# Interface mutations in a minibinder against an Asticcacaulis TonB domain

A site built largely from loops, with tyrosines lying among charged and aliphatic side chains, poses a mixed chemical problem: a binder must cover rings and hydrocarbon while leaving nearby polar groups with partners or access to water. Here the site belongs to a TonB C-terminal domain-containing protein from an unclassified Asticcacaulis, and the binder has 91 residues. Nothing was tested experimentally; all structures and effects on binding are model predictions.

Target sequence: MCAGGSPALAADYVDLSDLIFYYRPEQTRYRPDHIDATDVDRGQSITLVCSITRYGHLADCEPAGEVDAEAGFVRAAIRNVESWIVADYTRSGTPTEGRQVCVTVRFDLAV

Starting binder: GRPKTRKELRRAVRKLRRELLEVAGIDNENVEEVMVHFFRKMAEAESDKEKREVLSDAVRAIKSMGPIDDEELKRLLRRFFEKNGFPVPPQ

Predicted starting complex, target first:
């Protein structure tokens, strides 16, 4: 569903780019205590599937498919995404409550 | 009481924004739009449970904007809703 999902194939999904955000904090910057300089250059990302609540939060976020990221990063990514607030309707006019959205969170090592 | 116009609501929310800056140093441009959103959700709430859920979600949203004690923020936001016509029963 989240890996390259087409709007025509996933009627219960909305595109992240179609959401109107009232609040979307800077993406999580994660630095594990023991990460090497060589690991810093590789970057990490995770794709989450989240539901949108009636209050505009993303909730029930789960990794989409195989997780190749450190568990601490995964938890931080979920916590960050769950702080977002979206409007009740997308730019296209689709109601958001109860819909799912795919979110890719990148671990930003450049800062 | 409850604001009856958009202008009255915006005035109440701006006052809250100033209070959050003074009490917690939260200086975030999104505070006003976020609190307008939750005010609307509070106005749509039909039960005490729903009112508590709205308050809890508002606390989570503002908490993400800066360091503030959870209980202090909850008291501040509860007072905001109550002064503006939406008493929120404690759990």
């Amino acid at each position: 569903m989240c890996a390259g999902g087409s709007p025509a194939l996933a009627a219960d999904y909305v595109d992240l780019s179609d959401l109107i955000f009232y609040y979307r904090p800077e993406q999580t910057r994660y630095r594990p205590d023991h990460i090497d300089a060589t690991d810093v250059d590789r970057g990490q990302s995770i794709t989450l599937v989240c539901s949108i609540t009636r209050y505009g939060h993303l909730a029930d976020c789960e990794p989409a498919g195989e997780v190749d990221a450190e568990a601490g990063f995964v938890r931080a990514a979920i916590r960050n995404v769950e702080s977002w607030i979206v409007a009740d309707y997308t730019r296209s006019g689709t109601p958001t409550e109860g819909r799912q959205v795919c979110v890719t969170v990148r671990f930003d090592l450049a800062v | 009481g409850r604001p009856k116009t958009r202008k009255e609501l915006r005035r109440a929310v701006r006052k809250l924004r100033r209070e959050l800056l003074e009490v917690a140093g939260i200086d975030n441009e999104n505070v006003e739009e976020v609190m307008v959103h939750f005010f609307r959700k509070m106005a749509e709430a039909e039960s005490d449970k729903e009112k508590r859920e709205v308050l809890s979600d508002a606390v989570r949203a503002i908490k993400s904007m800066g360091p503030i004690d959870d209980e202090e923020l909850k008291r501040l936001l509860r007072r905001f809703f109550e002064k503006n016509g939406f008493p929120v029963p404690p759990q």

Binder helix 2 initially runs past target Y23, Y22 and I85 toward R54 and D88. Helix 3 meets target R54, Y55, H57, I85 and Y23. Each candidate is made from, and compared with, the best design so far, called the working design.

## The two ends of the interface

With K41R/E50Q/M65N, predicted binding is weaker. In the starting binder, K41 forms a salt bridge with target D88, hydrogen-bonds to the R54 backbone and lies against Y55. Binder E50 pairs with target R54, and binder M65 covers target Y23. The candidate cannot be placed reliably, so removal of a charge pair and of a hydrophobic contact are only possible causes.

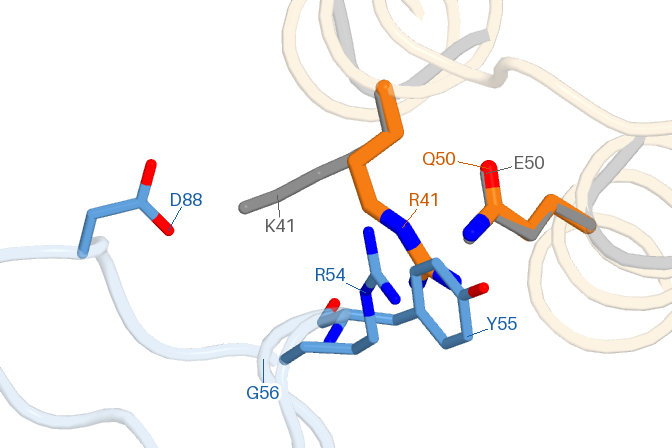
K41R/E50Q overlaid on the earlier pose, with old side chains in gray, new ones in orange and target R54, Y55, G56 and D88 in blue. In every panel, a dashed line is a polar contact in that particular model; the discussion ignores those that don't recur across predictions.

N28D/S64A is predicted to improve binding greatly and becomes the working design. Binder N28, in a loop, only grazes target Y23, whereas D28 forms a salt bridge with target R29. On helix 3, S64 hydrogen-bonds to target Y23, while A64 rests against target S83. Binder R60 also gains a hydrogen bond to the target L58 backbone. The new charge pair, the small nonpolar side chain or both may account for the gain.

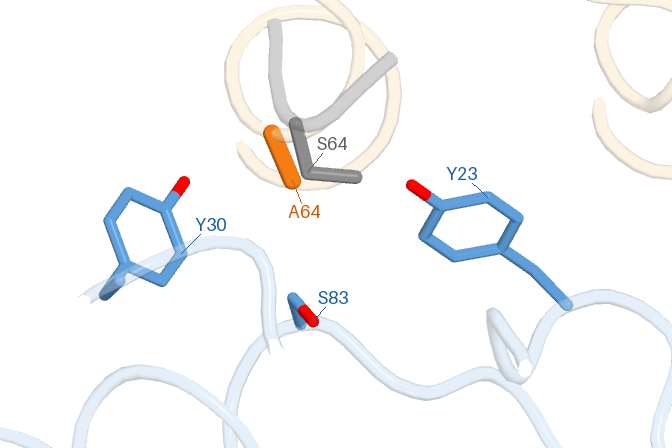
S64A beside target Y23, Y30 and S83.

## The surface around target Y55 and H57

The candidate D28N/E50T/D57Y has weaker predicted binding and is set aside. Binder residues 28 and 50 lose their salt bridges to target R29 and R54, although T50 now touches target Y55. Binder Y57 still lies against target Y55 and H57 but lacks the aspartate's hydrogen bond to the histidine. Binder R60 and A64 also release target L58 and S83, respectively. Packing apparently does not make up for the lost polar interactions.

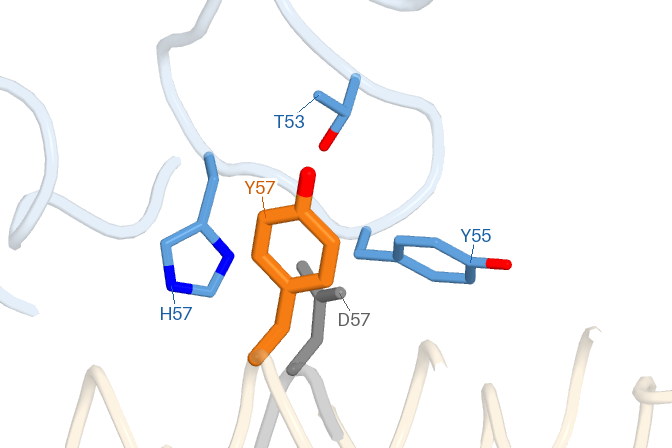
D57Y with target T53, Y55 and H57.

For D57E alone, predicted binding is stronger, and the mutation is carried forward. Like aspartate, glutamate contacts target Y55 and hydrogen-bonds to target H57, while binder R60 loses its bond to target L58. These contacts do not explain the gain, though the extra methylene may let the carboxylate reach the histidine with less strain.

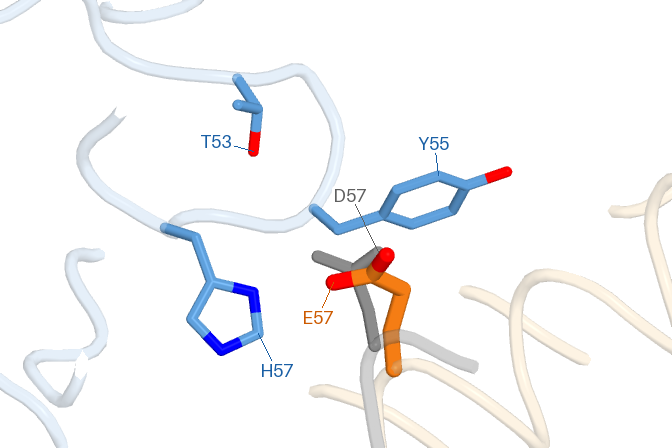
D57E with target T53, Y55 and H57.

K41P/E53K is predicted to impair binding severely and is discarded. It replaces both the lysine that pairs with target D88 and the glutamate that hydrogen-bonds to target Y55, and no dependable pose emerges. Proline lacks a backbone NH and may distort helix 2, while lysine at binder position 53 cannot accept a hydrogen bond from a tyrosine hydroxyl.

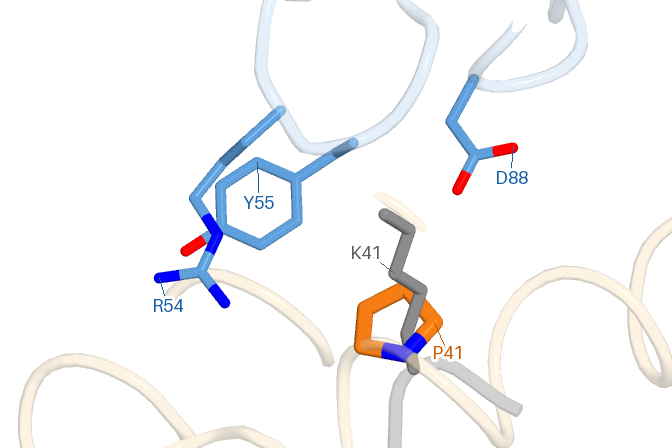
K41P near target R54, Y55 and D88.

## The target Y22 and Y23 patch and the D88 edge

Predicted binding is much weaker for A64I/G66P, which is not retained. In the current working design, binder A64 makes backbone hydrogen bonds with target Y23 and R29. Isoleucine keeps the latter but instead presses against target Y23 and S83. In the binder loop, G66 brushes target R29, whereas P66 has no lasting contact. Added bulk, a stiffer loop or both may disturb the end of helix 3.

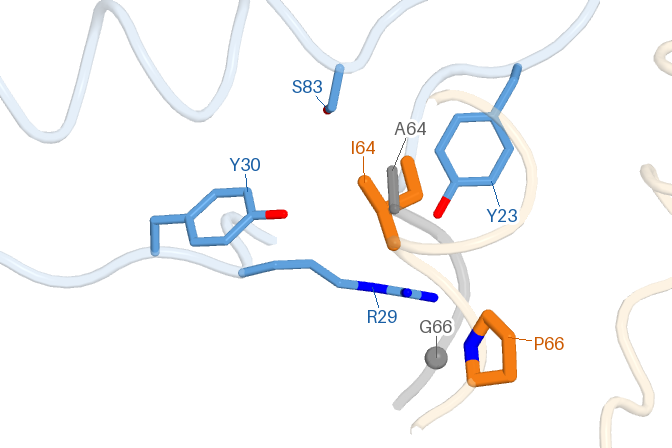
A64I/G66P with target Y23, R29, Y30 and S83.

The single mutation N30S makes predicted binding much weaker, so asparagine stays. Binder N30, on helix 2, sits against target Y23, while S30 holds no consistent contact. In this sequence background, the shorter side chain may fail to support that packing.

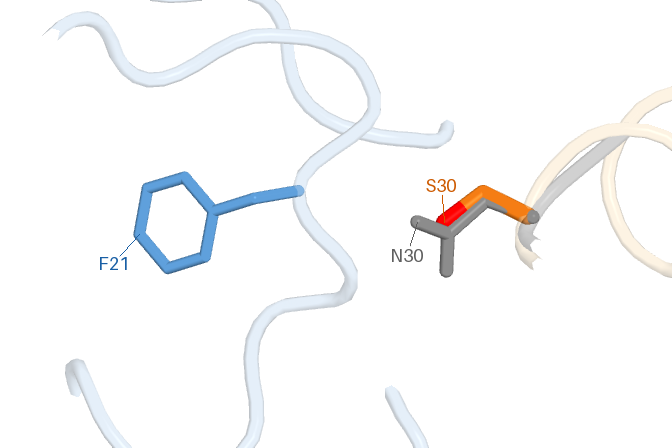
N30S near target F21, with the old binder overlaid on the new pose.

R40E/G66A is predicted to impair binding greatly and is dropped. At this stage binder R40 forms a salt bridge with target D88, which E40 loses and might replace with repulsion. Binder A66 skims target R29 much as glycine does. The contacts point toward the charge reversal, but a cost from restricting the loop cannot be excluded.

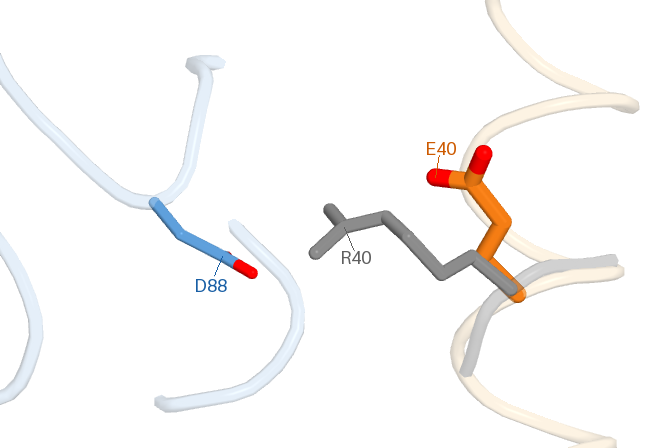
R40E and target D88.

With V34Y/E53I/E57R, predicted binding is far weaker, and the working design stands. Binder V34 ordinarily touches target Y22, while binder E53 and E57 hydrogen-bond to target Y55 and H57, respectively. The candidate's placement is too uncertain to assign contacts. Crowding by the new tyrosine and removal of the carboxylates are both plausible costs.

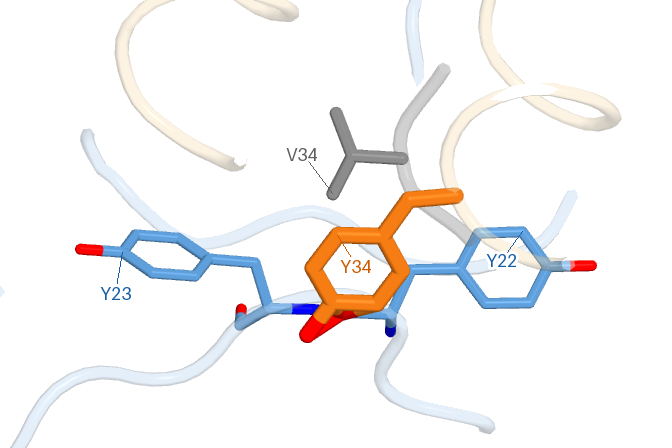
V34Y beside target Y22 and Y23.

E33D/K41H/K63Q gives stronger predicted binding, and all three mutations enter the working design. Binder D33 preserves the contact with target Y22. Binder H41 lies against target R54 and Y55 and hydrogen-bonds to D88, giving up the lysine's salt bridge and backbone bond. Neither K63 nor Q63 on the binder consistently meets the target. A ring that both packs and hydrogen-bonds may suit this edge, but its contribution is not isolated.

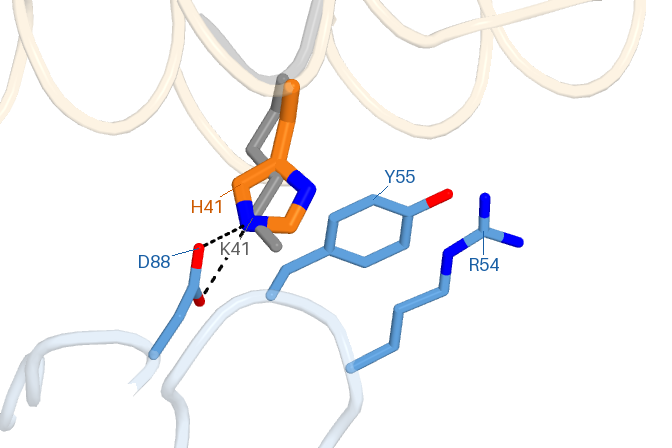
K41H among target R54, Y55 and D88.

## The helix 3 face and its neighbors

E57D/Q63I/A64S is predicted to impair binding and is not adopted. Binder D57 keeps the same partners as glutamate, and I63 remains disengaged. Binder S64 retains the backbone hydrogen bond with target R29 but loses that with Y23. The result agrees with the earlier preference for glutamate at binder position 57, although the other mutations may contribute.

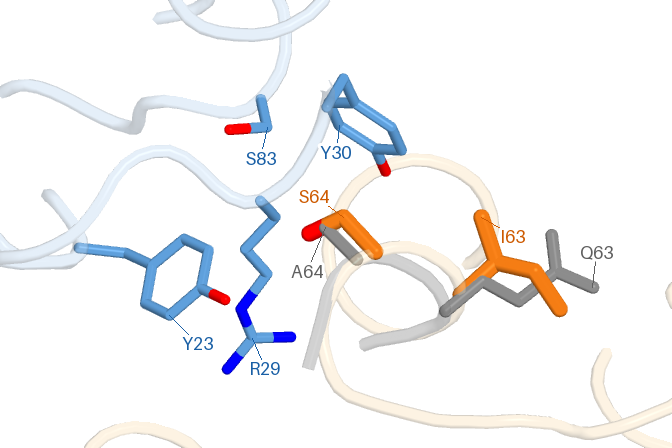
Q63I/A64S with target Y23, R29, Y30 and S83.

For E53A/M65W, predicted binding is weaker, and neither mutation is kept. Binder A53 touches target Y55 without the glutamate's hydrogen bond. Binder W65 covers target Y23, as methionine does, and adds a backbone bond with R29. However, binder R60 loses the bond it now makes to the target E82 backbone, and binder A64 loses its bond with target Y23. These losses may outweigh the addition.

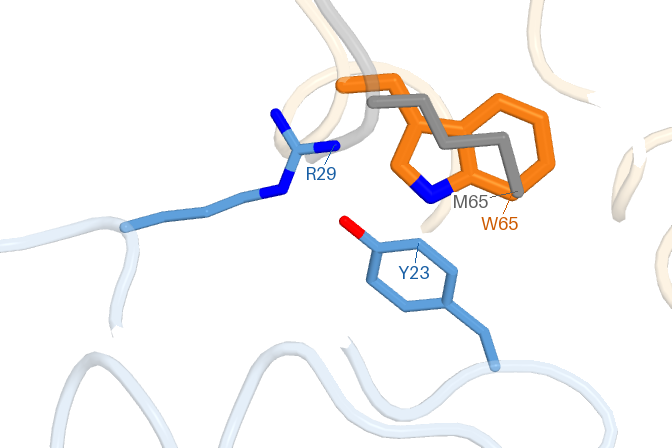
M65W beside target Y23 and R29.

A61V on its own is predicted to impair binding sharply, so alanine remains. Binder A61 sits against target I85, and valine reaches target H57 as well. Elsewhere, binder D33 and V34 leave target Y22, with V34 moving to target Y23. Binder R60 releases target E82, and binder D28 regains a lapsed salt bridge with target R29. Such widespread changes suggest that the branched side chain shifts the whole binder.

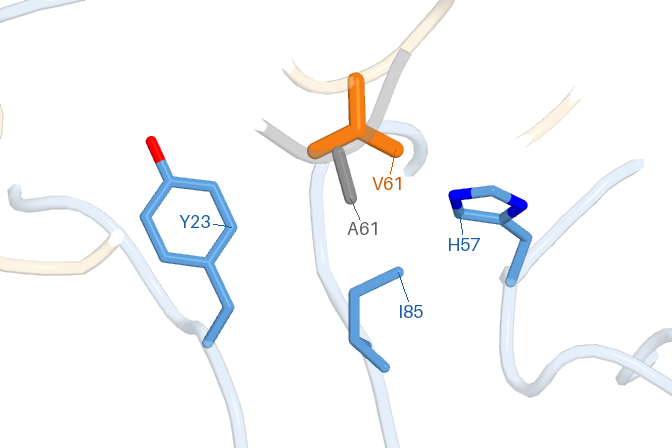
A61V among target Y23, H57 and I85.

The combination E53D/R60K/A61L has much weaker predicted binding and is set aside. Binder D53 touches target Y55 without hydrogen-bonding, and binder K60 loses the arginine's contacts with target H57 and E82. Leucine spreads beyond target I85 to Y23 and S83, while the bonds from binder H41 to target D88 and from binder A64 to target Y23 disappear. This fits limited room at binder position 61, though the shorter polar residues may share responsibility.

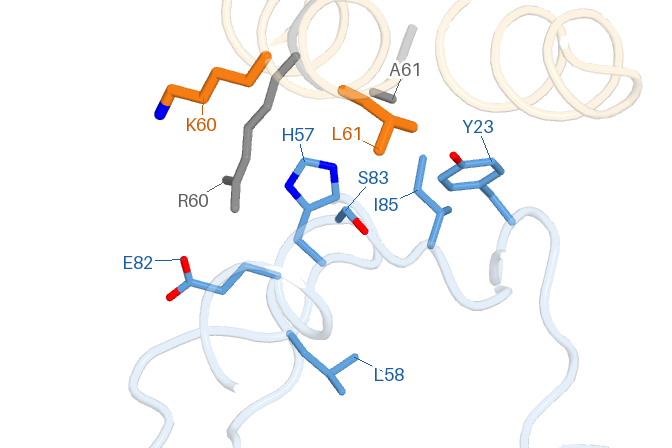
R60K/A61L with target Y23, H57, L58, E82, S83 and I85.

N30S/R60W leaves predicted binding essentially unchanged, and the working design is retained. Binder W60 lies against target H57 but does not bond to the E82 backbone. Here binder S30 does contact target Y23, unlike in the earlier single mutant. The cost of serine may depend on its surroundings, or tryptophan may offset it.

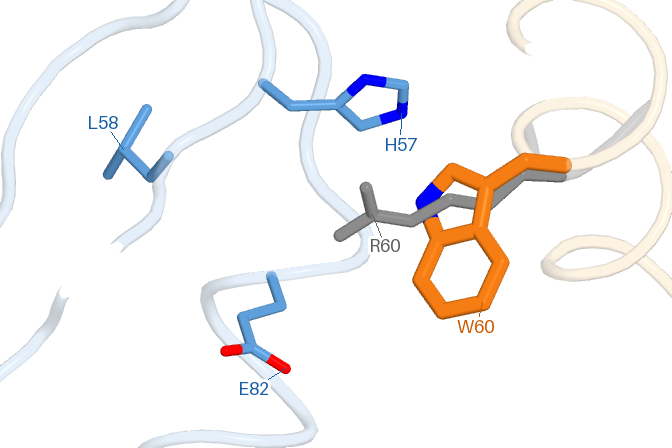
R60W near target H57, L58 and E82.

Predicted binding is weaker with D33E/R60I, which is not carried forward. Binder E33 still meets target Y22, and binder I60 touches target H57 without bonding to E82. Because the tryptophan candidate also lacks that bond, its loss is an incomplete explanation. Arginine and tryptophan may present flatter surfaces to the histidine, or aspartate may fit binder position 33 better.

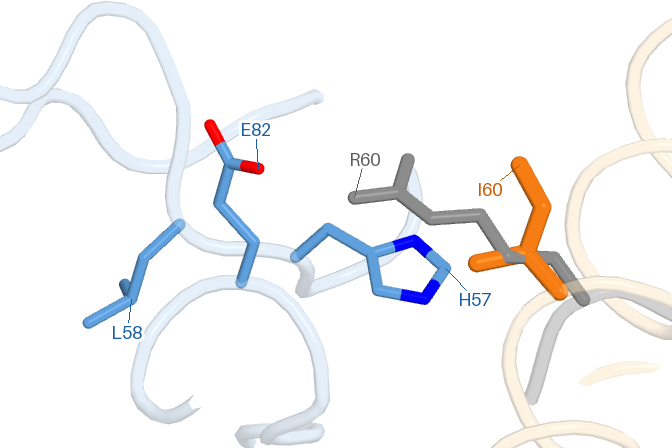
R60I near target H57, L58 and E82.

R40N/M65Q is predicted to impair binding and is discarded. In this background, neither R40 nor N40 on the binder holds a persistent target contact. Binder Q65 stays against target Y23 and adds a backbone hydrogen bond with R29, so the contacts leave the decline unexplained. A more polar cover for the tyrosine or less positive charge near target D88 could contribute.

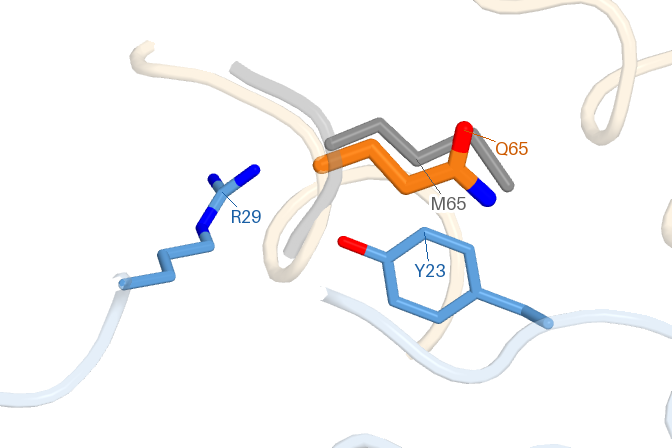
M65Q beside target Y23 and R29.

## The complete interface

The best design overall carries N28D/E33D/K41H/D57E/K63Q/S64A. Its predicted binding is much stronger than that of the starting binder, and its interface is modelled with confidence.

Final binder: GRPKTRKELRRAVRKLRRELLEVAGIDDENVEDVMVHFFRHMAEAESDKEKREVLSEAVRAIQAMGPIDDEELKRLLRRFFEKNGFPVPPQ

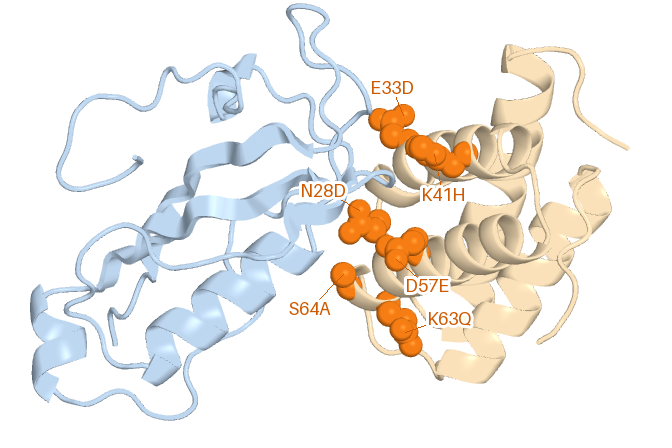
The final complex, with the target in pale blue, the binder in pale orange and side chains that differ from the start as orange spheres.

The predictions favor two helices that cover the target's aromatic residues and supply polar partners alongside them. Binder N30 and the flexible, nonpolar M65 meet target Y23, while binder D33, V34 and H37 meet target Y22. Binder F38 and a small A61 cover target I85. Glutamates at binder positions 50, 53 and 57 serve target R54, Y55 and H57, respectively, with the clearest evidence at 57. Binder R60 spans target H57 and E82, though tryptophan may be tolerated there. An acidic D28, a hydrogen-bonding H41 ring and a compact A64 are favored on the binder only as parts of combined mutations, and the D28 salt bridge is absent from the final model.

The predictions argue most directly against enlarging binder A61 and, depending on background, shortening N30. Combined mutations also caution against proline at binder position 41 or 66, bulk at 64, negative charge at 40, polar amides at 65 and replacement of the helix 3 glutamates that face the target.